# Fitting a nanobody to a DUF600 family protein

A leucine, flanked by a serine and a tryptophan, sits on a strand of our target, a DUF600 family protein from Thermomonosporaceae. We follow changes to a 125-residue nanobody modelled against this site. All structures and binding effects here are computed predictions, and none was measured experimentally.

Target sequence: MSEQLNPADQNRLLEEMTLVLVHSLPAAWQECVVVHRSVGSHGETLGQVRKVSGPGLPSLWTPPPALGELFARLRSGMYADGLGTWFSAKFRLTYPFSYQVEYDRENEPKWASPPPPDAYAEELRLHPRGAENVPDWLREKQQPSGGQ

Starting nanobody: QVQLVESGGGSVQAGGSLRLSCAASGYTSSLLARGWFRQAPGKEREGVAALFWFSDFTYYADSVKGRFTVSLDNAKNTVYLQMNSLKPEDTALYYCAAVSSRDPSNLSEGDYKYWGQGTQVTVSA

That leucine is target L60, and the binder initially meets it with L32 in CDR1 and V99 and D111 in CDR3. In CDR2, F52, F54 and F57 cover a patch that includes target V33, V35, L46 and Q48. Binder Y59 and framework F37 rest against the target loop running from P55 to P58. This design is the first running best, and each variant is built on the running best and compared with it.

## F57→L + N106→P

The variant F57→L + N106→P scores far below the starting design and is discarded. In CDR2, F57 lies against target V33, Q48 and P58, while N106 in CDR3 only grazes target W61 and T62. The variant cannot be placed reliably, so its contacts are unknown. Proline may restrict the CDR3 backbone, but either change could be responsible.

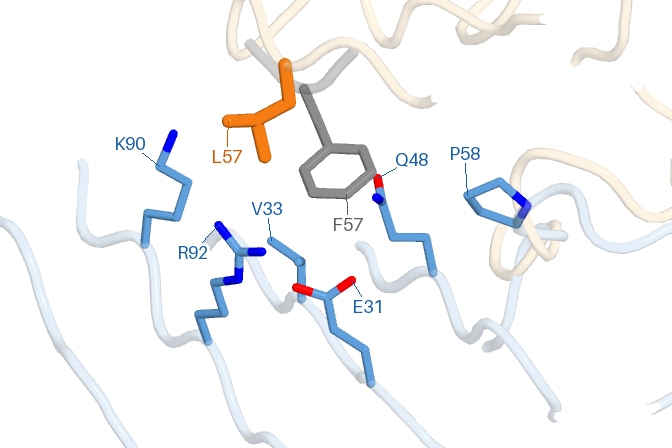
F57→L is overlaid on the earlier pose near target V33, Q48 and P58, with the old side chain gray, the new one orange and target residues blue. Dashes in these pictures mark polar contacts in a single prediction; the text goes by what most predictions agree on, which may be fewer bonds.

## L32→I + N106→L + S108→R

Combining L32→I + N106→L + S108→R is predicted to impair binding, so the starting design stays. Binder I32 preserves the CDR1 contact with target L60, and L106 now leans on that leucine too. Also in CDR3, S108 brushes target S59, whereas R108 finds no lasting partner. These contacts do not readily explain the decline.

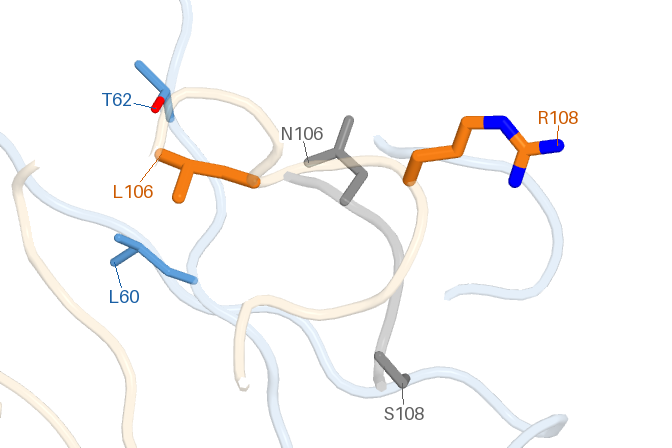
S108→R + N106→L appear near target L60 and T62, with the old binder overlaid on the new pose.

## F54→L + Y59→M + V99→I

With F54→L + Y59→M + V99→I, the design ranks far worse and is set aside. Binder F54 covers target V35, L46, G47 and L60, and V99 also touches that last leucine. Binder Y59 lies along the target loop and hydrogen-bonds to its G56 backbone. No dependable pose emerges for the variant, plausibly because two broad aromatic surfaces disappear together.

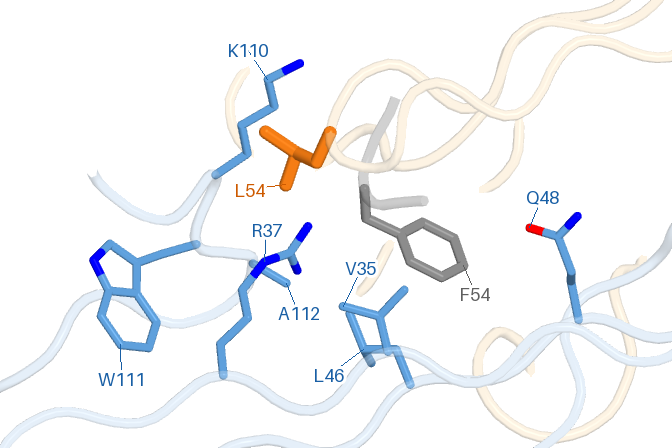
F54→L is overlaid on the earlier pose beside target V35, R37, L46 and Q48.

## F52→Y + F54→I + S105→I

The combination F52→Y + F54→I + S105→I underperforms in silico and is dropped. It adds a hydroxyl to the binder ring lying on target Q48, P58 and S59, replaces the nearby ring with a branched side chain, and enlarges a CDR3 serine that skims target L60 and W61. The resulting pose is too uncertain to reveal a cause.

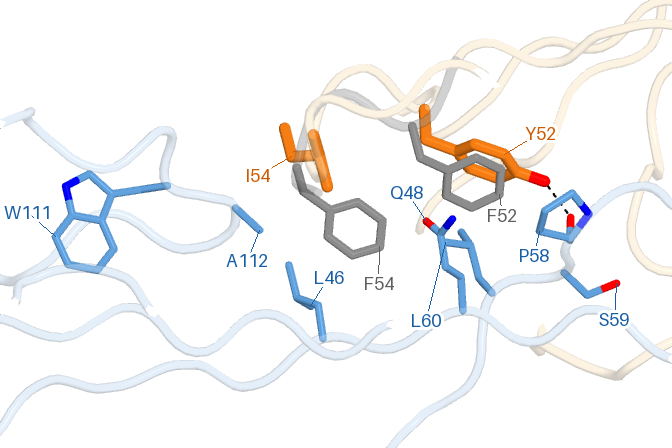
F54→I + F52→Y are shown with target L46, Q48, P58, S59 and L60.

## R34→I + F57→T

Making R34→I + F57→T is predicted to improve binding, and both changes enter the running best. Binder T57 trades the ring's packing against target V33, Q48 and P58 for a hydrogen bond to Q48, whose amide is a natural partner for a hydroxyl. Position 34 in CDR1 has no persistent target contact before or after, although it could contribute indirectly.

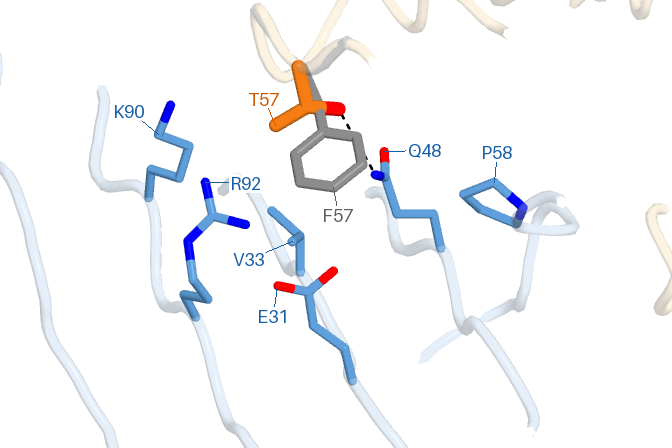
F57→T is shown among target V33, Q48 and P58.

## F52→V

On its own, F52→V ranks worse than the running best, so phenylalanine stays. The smaller CDR2 side chain still reaches target Q48 and P58 but loses S59. In this setting, valine probably fills the available space less completely.

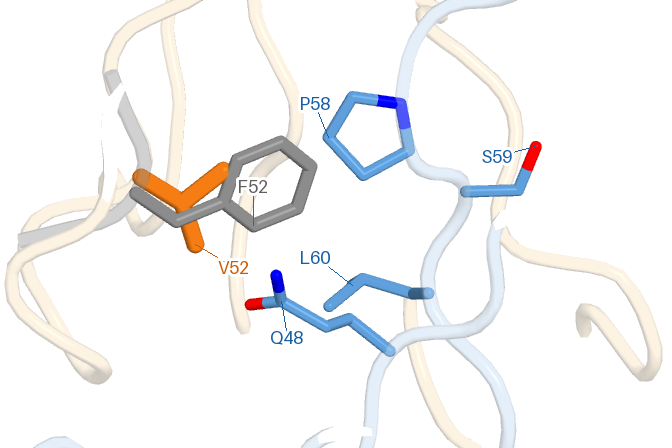
F52→V is shown beside target Q48, P58, S59 and L60.

## F52→Q + E109→W

The pair F52→Q + E109→W is predicted to diminish binding sharply and is not kept. Binder Q52 hydrogen-bonds to target Q48 and the P58 backbone, but retains only P58 of the ring's packing partners. In CDR3, W109 still touches target K51 but cannot form glutamate's salt bridge. Elsewhere, binder Y59 gains contact with target G56, while binder F54 loses target V35. The new hydrogen bonds apparently fail to repay the lost packing and charge pairing.

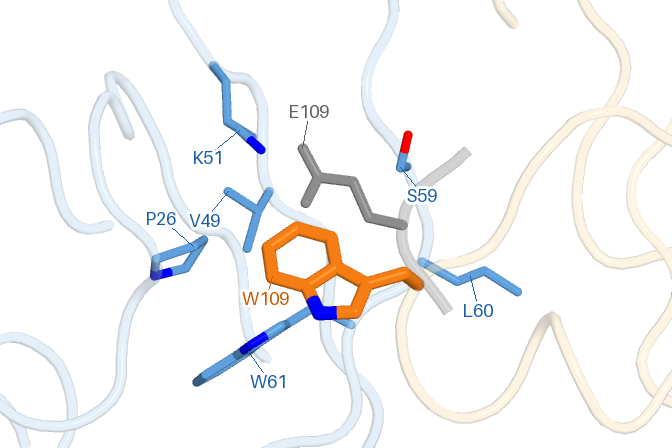
E109→W is shown with target V49, K51 and S59.

## A50→E + F54→V

Next, A50→E + F54→V scores below the running best and is rejected. In CDR2, E50 keeps alanine's contact with target L57, putting a charge beside a nonpolar group. Binder V54 gives up target V35 and L60, and the backbone hydrogen bond to target R37 passes to binder W53. Binder T57 also loses its bond to target Q48. Both the added charge and the reduced coverage may be costly.

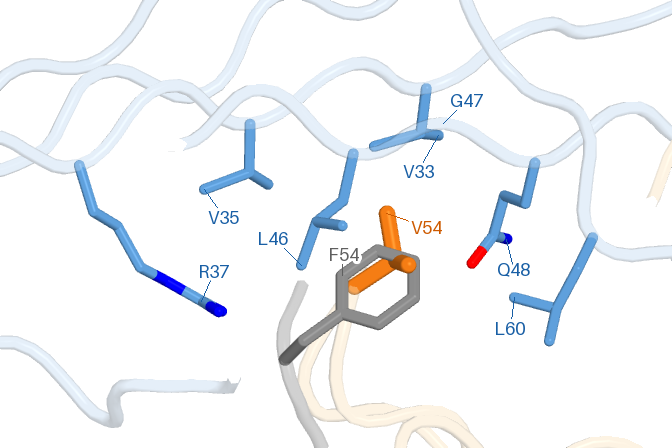
F54→V is shown against target V35, R37, L46, G47, Q48 and L60.

## F52→A + D56→N

The variant F52→A + D56→N underperforms by a wide margin in silico, leaving the running best unchanged. Binder A52 scarcely reaches target Q48. Neutral N56, also in CDR2, loses the salt bridge to target K110, although its backbone bonds to target K90. Lost packing and a lost charge pair again offer a likely explanation, with their shares unresolved.

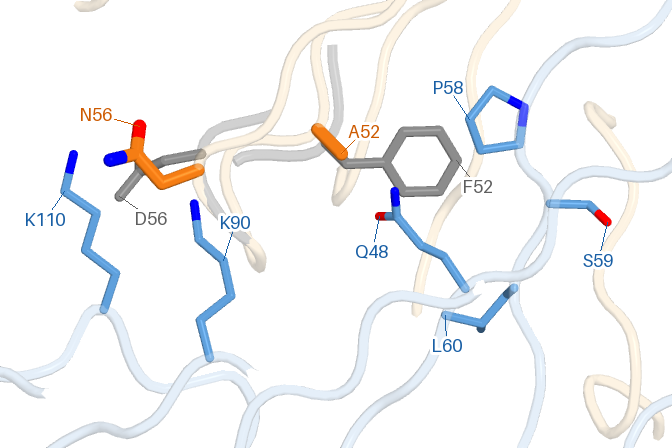
F52→A + D56→N appear with target Q48, P58, K90 and K110.

## A50→G + F54→L + T57→S

Together, A50→G + F54→L + T57→S rank far worse, and none is retained. All three shrink CDR2 side chains. Binder G50 nearly loses target L57, binder L54 lets go of target L60 and R37, and binder S57 no longer bonds to target Q48. The salt bridge from binder D56 moves from target K110 to K90. Several small losses may add up to a looser fit.

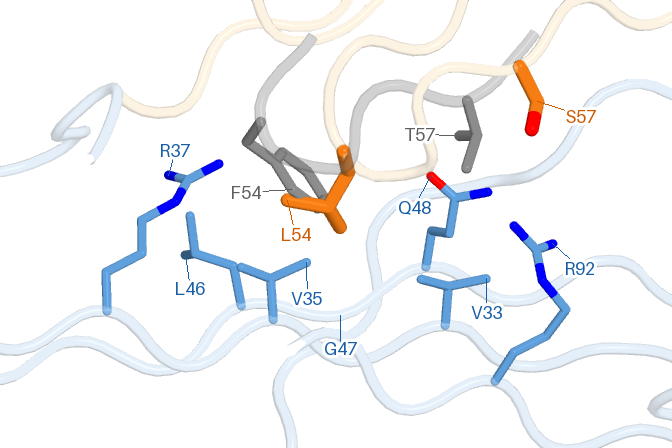
F54→L + T57→S are shown near target V35, R37, L46, Q48 and R92.

## R102→M + S105→D + L107→S

The CDR3 variant R102→M + S105→D + L107→S outperforms the running best in silico and replaces it. None of the new residues touches the target consistently. Binder L107's packing against target L60 disappears, as does binder F54's against target V35. The contacts do not explain the gain, though altered loop shape or charge might.

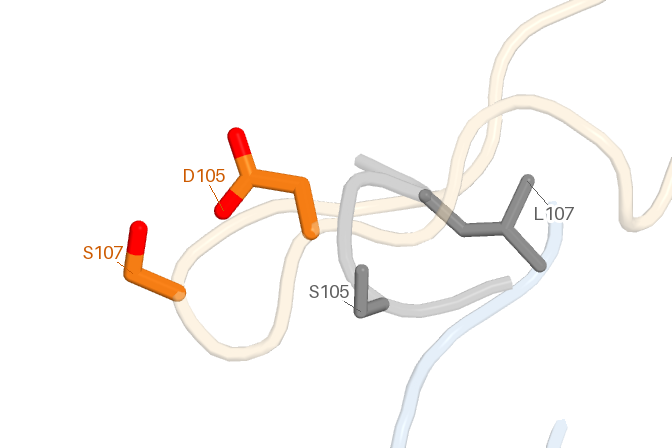
L107→S + S105→D are shown with the old binder overlaid on the new pose and no target residue close enough to draw.

## P104→K + N106→L

Adding P104→K + N106→L is predicted to boost binding, and both changes carry forward. These CDR3 positions previously made little or no target contact. Now the pose shifts: binder K104 and L106 form backbone-to-backbone hydrogen bonds with target L60 and P58, respectively, and L106 nestles against L60. Binder F52 also reaches target L60, binder F54 regains target V35, and binder Y59 bonds to target E31, while framework contacts with the target loop are lost.

Removing proline frees a backbone NH and may allow this strand-like pairing. Since N106→L also appeared in a losing variant, it is no guarantee of improvement.

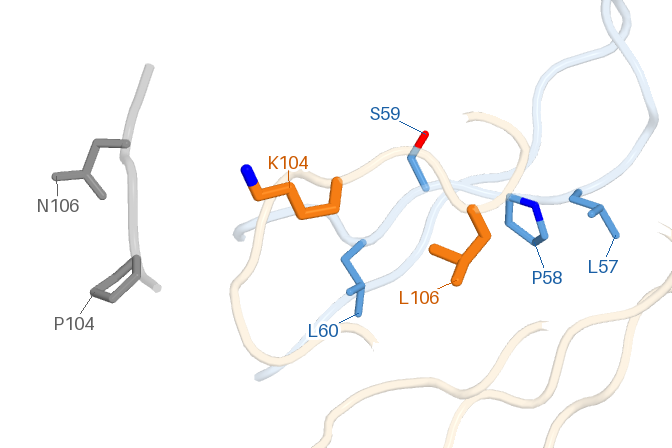
N106→L + P104→K appear beside target L57 through L60, with the old binder overlaid on the new pose.

## F52→V

Applied to this background, F52→V scores above the running best and is adopted. Valine keeps target Q48 and L60 while releasing P58 and S59. Binder Y59 gains packing against target Q48 and L57, and binder S107 also reaches L57. The identical change ranked worse earlier, which suggests that the remodelled CDR3 and shifted pose now let neighbors settle around a smaller side chain.

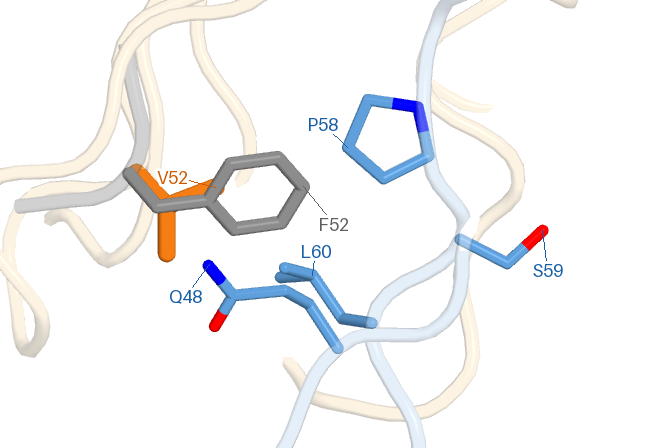
F52→V is shown with target Q48, P58, S59 and L60.

## D103→E

The change D103→E ranks about level with the running best, which keeps its aspartate. Either CDR3 residue pairs with the backbone of target L60 and hydrogen-bonds to both the backbone and side chain of target T62. The extra methylene appears to be tolerated without adding anything.

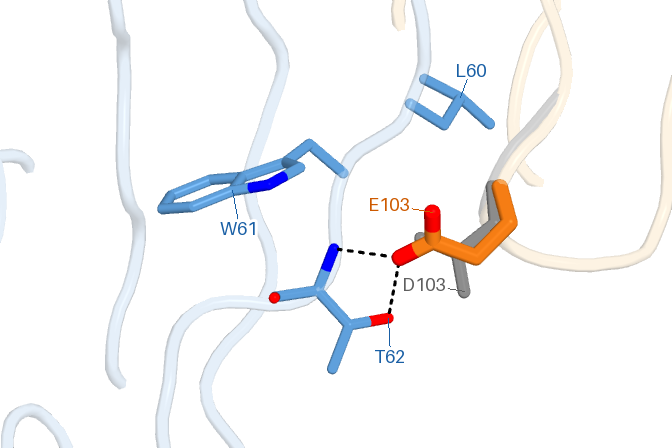
D103→E is shown alongside target L60, W61 and T62.

## S55→E + S107→N

Introducing S55→E + S107→N is predicted to impair binding, so both serines remain. In CDR2, E55 keeps the backbone bond to target K90 and touches target V33, but forfeits serine's hydrogen bond to target Q48. In CDR3, N107 adds a bond to the backbone of target L57. Binder Y59 meanwhile loses target E31 and R50, so disruption around CDR2 may outweigh the added contacts.

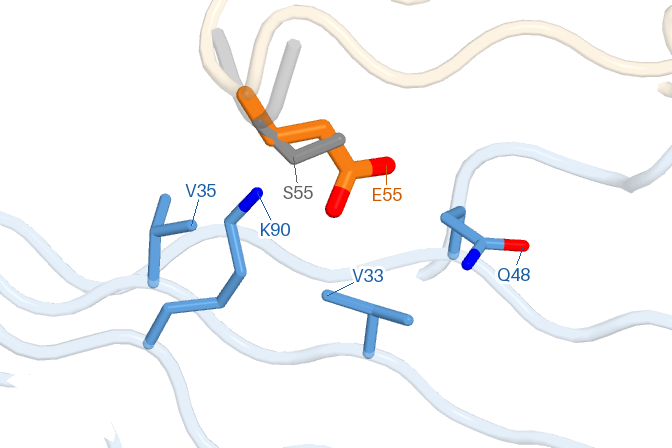
S55→E is shown among target V33, V35, Q48 and K90.

## The resulting design

The overall best carries R34→I + F52→V + F57→T + R102→M + P104→K + S105→D + N106→L + L107→S and ranks far better than the start, with a confidently predicted interface.

Final nanobody: QVQLVESGGGSVQAGGSLRLSCAASGYTSSLLAIGWFRQAPGKEREGVAALVWFSDTTYYADSVKGRFTVSLDNAKNTVYLQMNSLKPEDTALYYCAAVSSMDKDLSSEGDYKYWGQGTQVTVSA

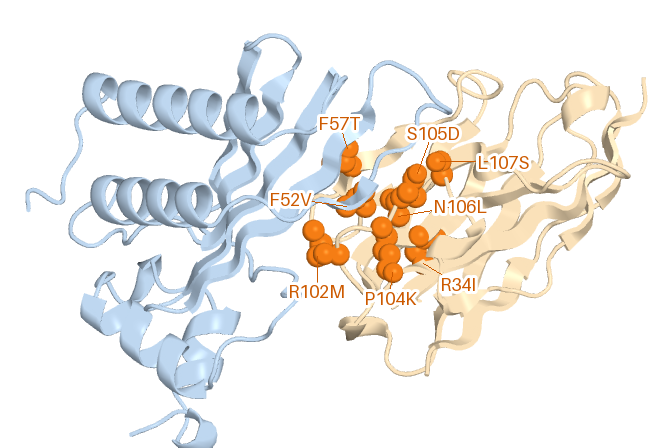
The whole final complex shows the target in pale blue and the binder in pale orange, with side chains that differ from the start as orange spheres.

## What this target wants

The predictions favor a binder that engages both the side chain and the backbone of target L60. Nonpolar binder residues L32, V52, F54, M102 and L106 surround the leucine, while binder positions 103, 104 and 106 pair with the target backbone at L60 and P58. Either aspartate or glutamate at binder position 103 suits target T62.

In CDR2, they favor an aromatic F54 over target V35, L46 and G47, a small hydroxyl-bearing S55 for target Q48, and an acidic D56 for target K110. Binder Y59 supplies a ring against target R50, L57 and P58 and hydrogen bonds to target E31 and Q48. These preferences are inferred, because none of these positions was changed alone.

The predictions discourage replacing binder F54 with an aliphatic residue, giving up salt bridges to the target's lysines, or trimming several CDR2 side chains at once. Binder position 52 fares best with a nonpolar side chain sized to its surroundings: phenylalanine in the earlier pose, and valine once CDR3 lies along the target strand.